# Designing a minibinder for a bacterial LLM class F420-dependent oxidoreductase

Target sequence: MQCWRSSHTLFRTRSPHQGPSPRGNAATSETSLFGENAPPSHDSACSVADQCSTGKFQCQDHRESYFMAHPRKFRFGIQCNNALPAMTWTETVQRAETLGYSTVFLPDHFGDQLAPLPAMMAAASATTALNVGALVFDNDYKHPVVLAKELATIDLLSEGRVEFGLGSGWMRSDYEQSGIPYEEPKVRVERFFEAVEIIRGLWGPDPVDFSGEHYQISDLNGFPKPHRPGGPKLLIGGGAPRMLRFAGKHADIVGINPSIHSGSIDADAARDAGLDRFEQKLQWVREGAGDRFEDLELNVLVFLASCSEDTSALAEMAGAMFATTPELARRTPTCVIGTEDQICEELNDRRDKWGLSYYVFQSDAMETMAPIVARLSGS

Starting binder sequence: SEFEILKELKELNKQLIEAYKNGEFKDSEEFQELAKRFQKAFAEYLKLMNDDDEEEEEEEEEE

Backbone model:
Amino acid sequence: MQCWRSSHTLFRTRSPHQGPSPRGNAATSETSLFGENAPPSHDSACSVADQCSTGKFQCQDHRESYFMAHPRKFRFGIQCNNALPAMTWTETVQRAETLGYSTVFLPDHFGDQLAPLPAMMAAASATTALNVGALVFDNDYKHPVVLAKELATIDLLSEGRVEFGLGSGWMRSDYEQSGIPYEEPKVRVERFFEAVEIIRGLWGPDPVDFSGEHYQISDLNGFPKPHRPGGPKLLIGGGAPRMLRFAGKHADIVGINPSIHSGSIDADAARDAGLDRFEQKLQWVREGAGDRFEDLELNVLVFLASCSEDTSALAEMAGAMFATTPELARRTPTCVIGTEDQICEELNDRRDKWGLSYYVFQSDAMETMAPIVARLSGS
Amino acid sequence: SEFEILKELKELNKQLIEAYKNGEFKDSEEFQELAKRFQKAFAEYLKLMNDDDEEEEEEEEEE
Repeated sequence: MQCWRSSHTLFRTRSPHQGPSPRGNAATSETSLFGENAPPSHDSACSVADQCSTGKFQCQDHRESYFMAHPRKFRFGIQCNNALPAMTWTETVQRAETLGYSTVFLPDHFGDQLAPLPAMMAAASATTALNVGALVFDNDYKHPVVLAKELATIDLLSEGRVEFGLGSGWMRSDYEQSGIPYEEPKVRVERFFEAVEIIRGLWGPDPVDFSGEHYQISDLNGFPKPHRPGGPKLLIGGGAPRMLRFAGKHADIVGINPSIHSGSIDADAARDAGLDRFEQKLQWVREGAGDRFEDLELNVLVFLASCSEDTSALAEMAGAMFATTPELARRTPTCVIGTEDQICEELNDRRDKWGLSYYVFQSDAMETMAPIVARLSGS
Repeated sequence: SEFEILKELKELNKQLIEAYKNGEFKDSEEFQELAKRFQKAFAEYLKLMNDDDEEEEEEEEEE
């Protein structure tokens, strides 16, 4: 939990004599700009500020503090139902890429939104580095064999830019209006667990045989194979122990849903319980992950994001929206509010204390949050 | 419907931000009503989003 963050700009390099195989989209990820090197290993740029808790590396430290940069790099996504007002989908996703967002996401509902798979392919085709995904696919809307094939195809055609978010489903009205059976949570969750295993198996090198309570797969080799070895990164979100332990064990990215804030008789006690609930959720993720915990990206969907010079009034609004004090609203993971400097300081603190480094904003905050994205991404 | 909860959350968020930008939000009866509607819709949304065996069992005890 120690602080290295005073200036997070430099990478270590392994070798200047890399092979000659450039990729057309080597800029897909800022860490991949240094060739085949993984993010923690080699090429994190680092600039030093005096806030390193040890302070001891100031003079030599453009290189050394870069090597001592926080192991979890900041990145930011955007969740869109549709194109931004007065823009095409192509213009929307190209703008997100230009502003430095790492990923565009769509939810997976039957209401007024683009369908995620076609929108993801269109976004990938319109961009060169932007990742595309759903936050999250409903497991009940597509058979896992079908979903695995379509995602592997998008990943192949995008040269490894799919982020695969999957969930057990929760929007009862979609099921009822479409005639899809809405089964008990336990059944939907257990079916989801089977689907994750099937999908990952189909992306692997061998045929899948699977015999579970919900799916039967016989000697099926998945095609195409995805571009990313082992398949797209898996994102699982949850708010309760069973799902969060599963995410810790199996996912690459864990989304942590917030606690309930409304309905409390005592707002101060409810606000404190909300923060304790977030830390409890991290504990369940740790229990599932074991030694893997430090390899996970921790992700949150932000429900209020605003960058403003008049921060007292903004914090008062947030307090009213979430039934909490202005002070606690500033610190809750689902809010990102303040001046640029305050937000950057707060997000660094959250990363130091919780490991939280991957924030997804709603699409209407795309322009407002762009300065934060520019300052923090990759650091 | 639950999709309408999501739509309401987005619309209320927009209206609350707009009221904030217009400078007369804090003491307004209209703003307080919007904030309460947001709080209710948000609590409903989170309950639906966090639905699994262990959380569902805890919520049943509270009911």

All structures and outcomes here are computed predictions, and none has been checked by experiment.

## Contacts along the two main helices

Design 1 makes the edits Q39F and M49S in the starting binder, our first baseline. In helix 2, Q39 hydrogen-bonds to the backbone of target A320 and touches A323, while M49 rests on target W170. What do these edits do to predicted affinity?

Result: They reduce it, and the baseline stays. The variant has no reliable placement on the target. Phenylalanine cannot make glutamine's hydrogen bond, and serine is too short to cover a tryptophan as methionine does, so either edit could be responsible.

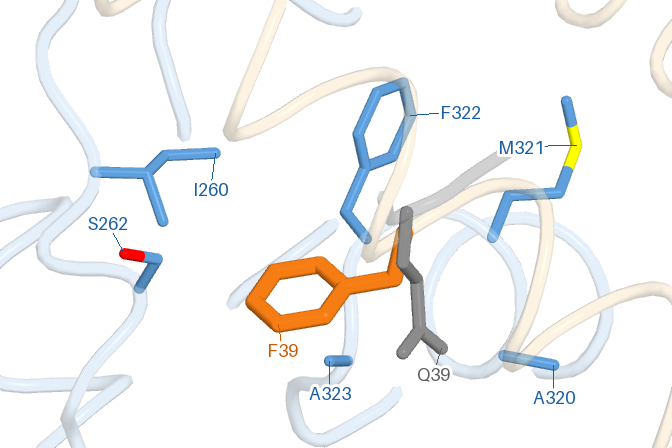
Q39F near target A320, M321, F322 and A323, with the old side chain in gray, the new one in orange and target residues in blue. Each close-up shows one of several predicted models, with close polar atoms joined by dashes; the text follows the consensus of the predictions, so the two can differ.

Design 2 combines L6P, K26L and F42I. In the binder, L6 of helix 1 lies against target W170 and M171, loop residue K26 forms a salt bridge with target E316, and F42 of helix 2 meets target F303 and F322. Would these edits be worth keeping?

Result: No, predicted binding declines sharply, and the binder's position becomes uncertain. Proline may disrupt helix 1, leucine cannot form the salt bridge, and isoleucine gives up an aromatic ring. Their separate costs are unknown.

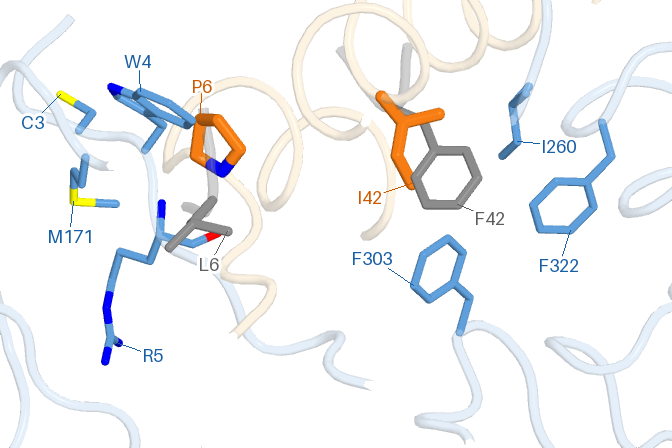
F42I and L6P, shown with target M171, I260, F303 and F322.

Design 3 pairs F31W with N50L, both in helix 2. F31 touches target M317, and N50 hydrogen-bonds to target N257 and the backbone of P258. Is this variant predicted to bind less well than the baseline?

Result: Yes, less well, with no dependable arrangement of the complex. Leucine probably leaves the polar partners of N50 unsatisfied, although the bulkier tryptophan could also be at fault.

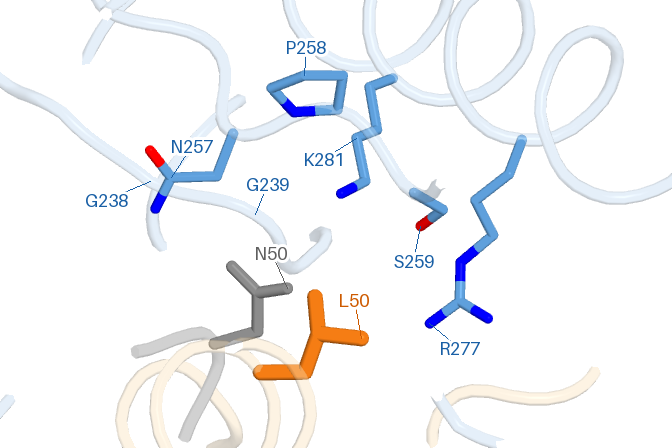
N50L beside target N257, P258 and S259.

Design 4 introduces Y20D and F42Y. In helix 1, Y20 hydrogen-bonds to target S308 and the backbone of D310, and lies across A313, L314 and M317. Binder F42 sits against target F303 and F322. Is the predicted effect beneficial, detrimental or neutral?

Result: Detrimental. The binder shifts, and D20 touches only target L314. Y42 keeps the aromatic contacts, reaches target I260 and hydrogen-bonds to T334. A plausible explanation is that charged aspartate suits the nonpolar patch at position 20 poorly, though the added hydroxyl at 42 may contribute.

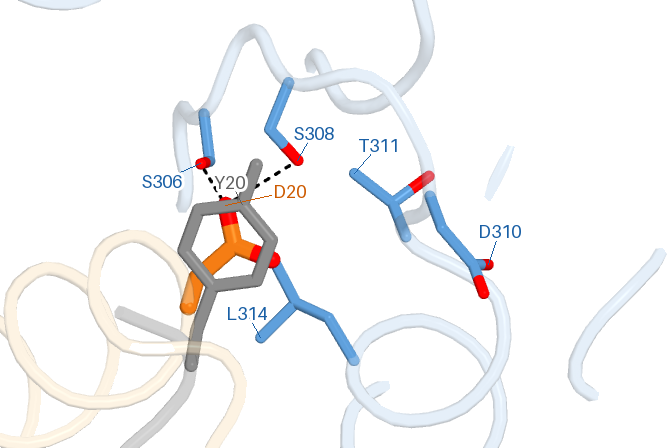
Y20D near target S308, D310 and L314, with the old binder laid onto the new pose.

Design 5 carries K26Y, A43H and Y45L. Binder K26 pairs with target E316. In helix 2, A43 only grazes target I260, and Y45 contacts target W170 and F303. Do the edits compromise predicted recognition of the target?

Result: Yes, predicted recognition suffers, and the binding geometry is unresolved. Leucine may span the target's aromatic rings less well than tyrosine. The lost charge at 26 and the polar histidine beside I260 are also possible causes.

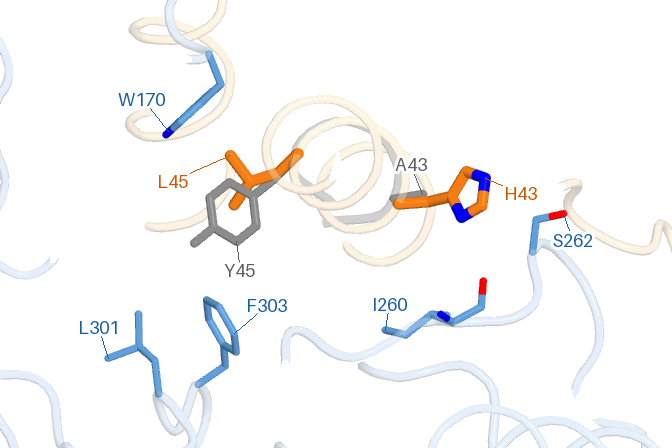
Y45L and A43H, shown with target W170, I260 and F303.

## The W170 region and its neighbours

Design 6 makes the edits L6E and F38M. Binder L6 covers target W170 and M171, while F38 in helix 2 nestles against target M321 and F322. What happens to predicted affinity?

Result: It falls, and no trustworthy complex emerges. Glutamate brings charge to a greasy surface, and flexible methionine may fill the space less well than a flat ring.

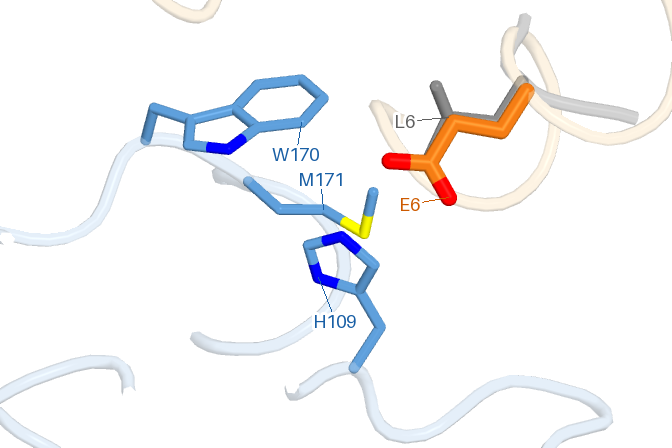
L6E near target H109, W170 and M171, with the variant laid onto the earlier design's pose.

Design 7 combines E2R, L6V and E55S. In helix 1, E2 lies along target W170, M171 and R172 and hydrogen-bonds to the side chain and backbone of S173. L6 also touches W170 and M171, whereas E55 in helix 3 has no lasting partner. Are these edits worth adopting?

Result: No, predicted binding weakens, and the variant cannot be placed with confidence. Arginine likely loses the hydrogen bonds and puts positive charge near target R172. Valine is shorter than leucine and less favourable in a helix, which may add to the loss.

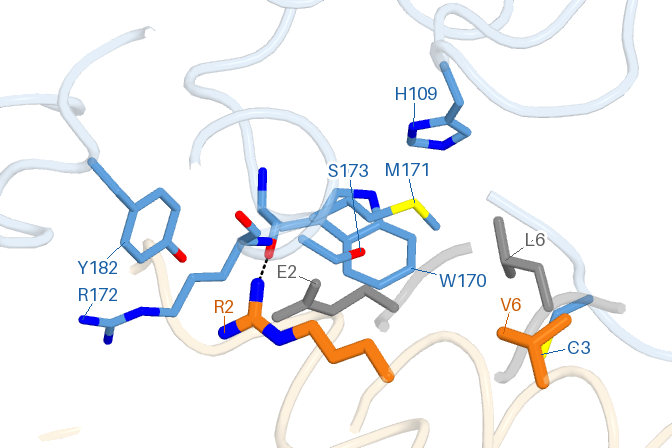
E2R and L6V beside target W170, M171, R172 and S173.

Design 8 pairs K10T with N13L in helix 1. K10 hydrogen-bonds to target N81, and N13 to the backbone of target F303. Is the variant expected to bind less well than the baseline?

Result: Yes, less well, and where it sits is unclear. Threonine lacks lysine's reach and leucine has no polar side-chain group, so both hydrogen bonds are probably lost.

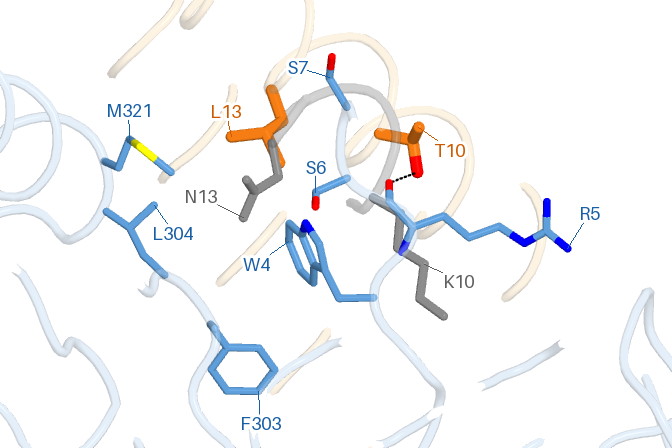
N13L and K10T, shown with target F303, L304 and M321.

Design 9 introduces L6W and F38M. Binder L6 contacts target W170 and M171, and binder F38 contacts target M321 and F322. Which label fits the predicted effect: beneficial, detrimental or neutral?

Result: Detrimental, again without a reliable pose. Every replacement of L6 has been part of a poorer design, which suggests that leucine's size and shape suit this spot. Each came with other edits, however, and F38M alone could explain both this loss and that of design 6.

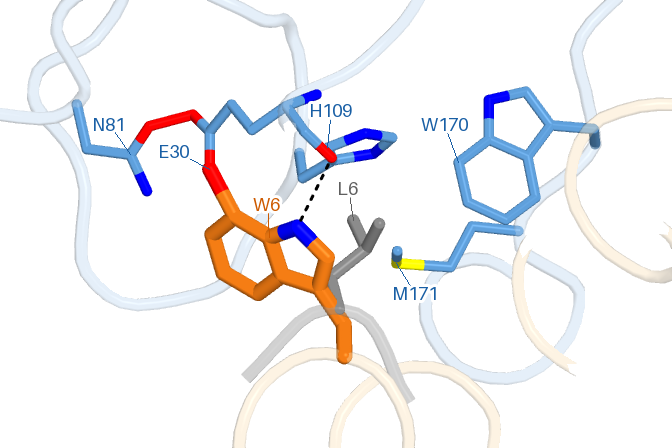
L6W near target N81, H109, W170 and M171.

## The surface from A313 to A323

Design 10 carries Y20V, A43I and E57L. Binder Y20 covers target A313, L314 and M317 and hydrogen-bonds to S308 and D310. A43 scarcely reaches target I260, and E57 in helix 3 has no steady partner. Do the edits compromise predicted recognition?

Result: No, predicted recognition improves, and this design becomes the baseline. In a shifted pose, V20 touches target A313 and M317, I43 reaches target I260, A269 and A270, and L57 has no persistent contact. Binder L16 gains target M317 and binder F42 gains target A273, while the K26 salt bridge disappears.

Added nonpolar contact may explain the gain, though no edit can take sole credit. Valine and aspartate both lose the hydrogen bonds of Y20, so the contrast with design 4 may reflect valine's better match to a hydrophobic patch.

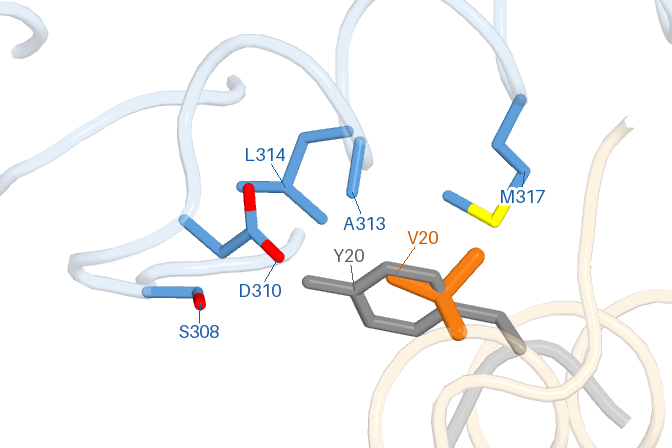
Y20V beside target S308, D310, A313, L314 and M317.

Design 11 adds Q39H and L48A in helix 2. Q39 now touches target A270 and M321 and hydrogen-bonds to the backbone of A320. L48 rests on target W170. What do the edits do to predicted affinity?

Result: They raise it, and both enter the baseline. H39 hydrogen-bonds to the backbone of target M321 and lies against F322 and A323, while A48 still touches W170. As the binder shifts, its helix 3 picks up target P241, R242 and H261, and its helix 2 loses A270 and A273. Unlike the phenylalanine of design 1, histidine offers a ring that can also hydrogen-bond. That may be its advantage, but the smaller residue at 48 could help too.

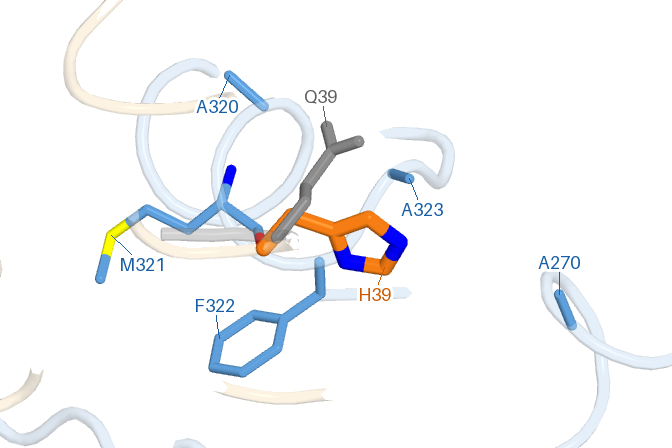
Q39H near target A320, M321, F322 and A323.

## The ends of the binder

Design 12 pairs D53Q with E60D. Loop residue D53 touches target A240, and E60 in helix 3 contacts target P241 and forms a salt bridge with R245. Would these edits be worth keeping?

Result: Not especially; predicted binding barely changes, and the baseline stays. Q53 keeps A240 and adds hydrogen bonds to the backbone of target G239 and A240. The shorter D60 loses the salt bridge and only brushes P241. Binder L57 gains target A240, and binder L6 loses target W170. Gains and losses may cancel, or the tail may matter little.

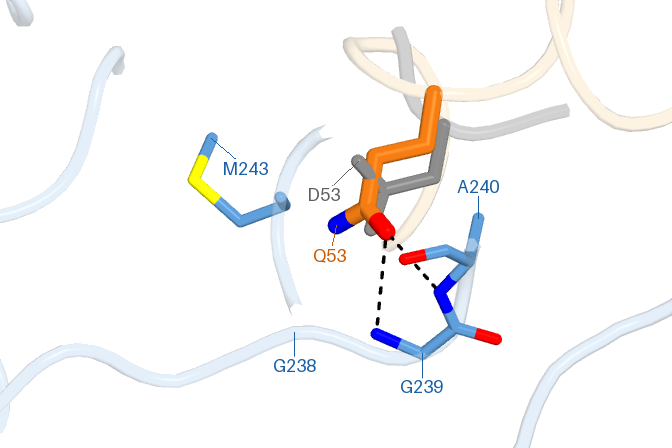
D53Q beside target G238, G239, A240 and M243.

Design 13 makes the edits F3A and F31Y. In helix 1, F3 sits against target H109, G111, D112 and M171, and F31 in helix 2 touches target M317. Is this variant predicted to bind less well than the baseline?

Result: No, it is predicted to bind better, and both edits are kept. A3 only skims target M171 and S173, and Y31 has no lasting contact, so their own contacts do not explain the gain. The binder shifts, bringing V20 onto target L314 and both A35 and H39 onto target M321, while its tail loses some contact with P241. Removing bulk at position 3 may let the helices settle better.

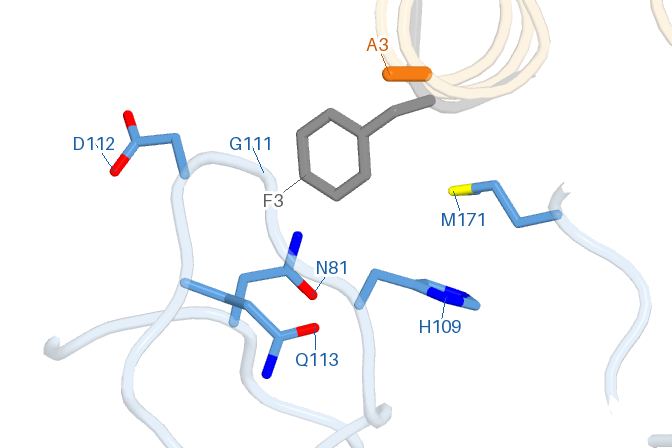
F3A near target H109, G111, D112 and M171.

## The whole interface

Design 13 is the best overall, carrying F3A, Y20V, F31Y, Q39H, A43I, L48A and E57L. It is predicted to bind far better than the starting binder, and its interface is modelled with confidence.

Final binder sequence: SEAEILKELKELNKQLIEAVKNGEFKDSEEYQELAKRFHKAFIEYLKAMNDDDEEELEEEEEE

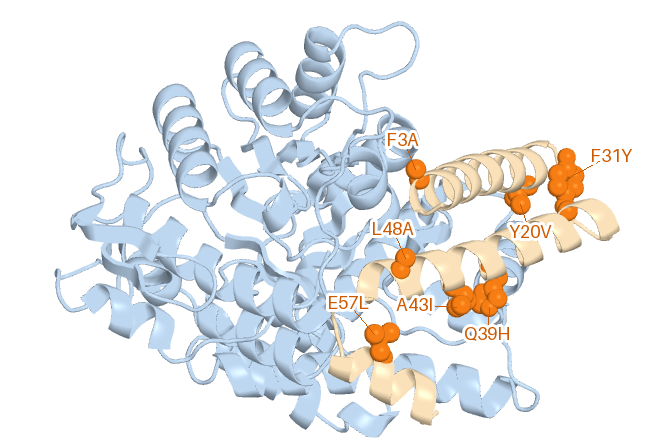
The final complex, with the target in pale blue, the binder in pale orange and side chains that differ from the start as orange spheres.

## What the target wants

Because edits always came in groups, the preferences at individual positions are inferences. The predictions favor nonpolar side chains along both main helices. Binder L16, V20, F25 and A35 cover the target's surface from A313 to M321. Aromatic F38, F42 and Y45 meet target F322, F303 and W170. Binder I43 and L46 lie on target I260, L6 on M171, and M49 on W170. Alanine appears sufficient at binder positions 3 and 48.

They also favor keeping polar side chains where the target offers hydrogen bonds: binder E2 at target S173, K10 at N81, N13 at the F303 backbone, H39 at the M321 backbone and N50 at N257. In the final model, acidic binder D51 also pairs with target R188, although that position was never edited.

The predictions argue against charge at binder positions 6 and 20, proline in helix 1, and positive charge at position 2 beside target R172. They also discourage giving up the rings at 38, 42 and 45, or placing purely nonpolar side chains at 13, 39 and 50.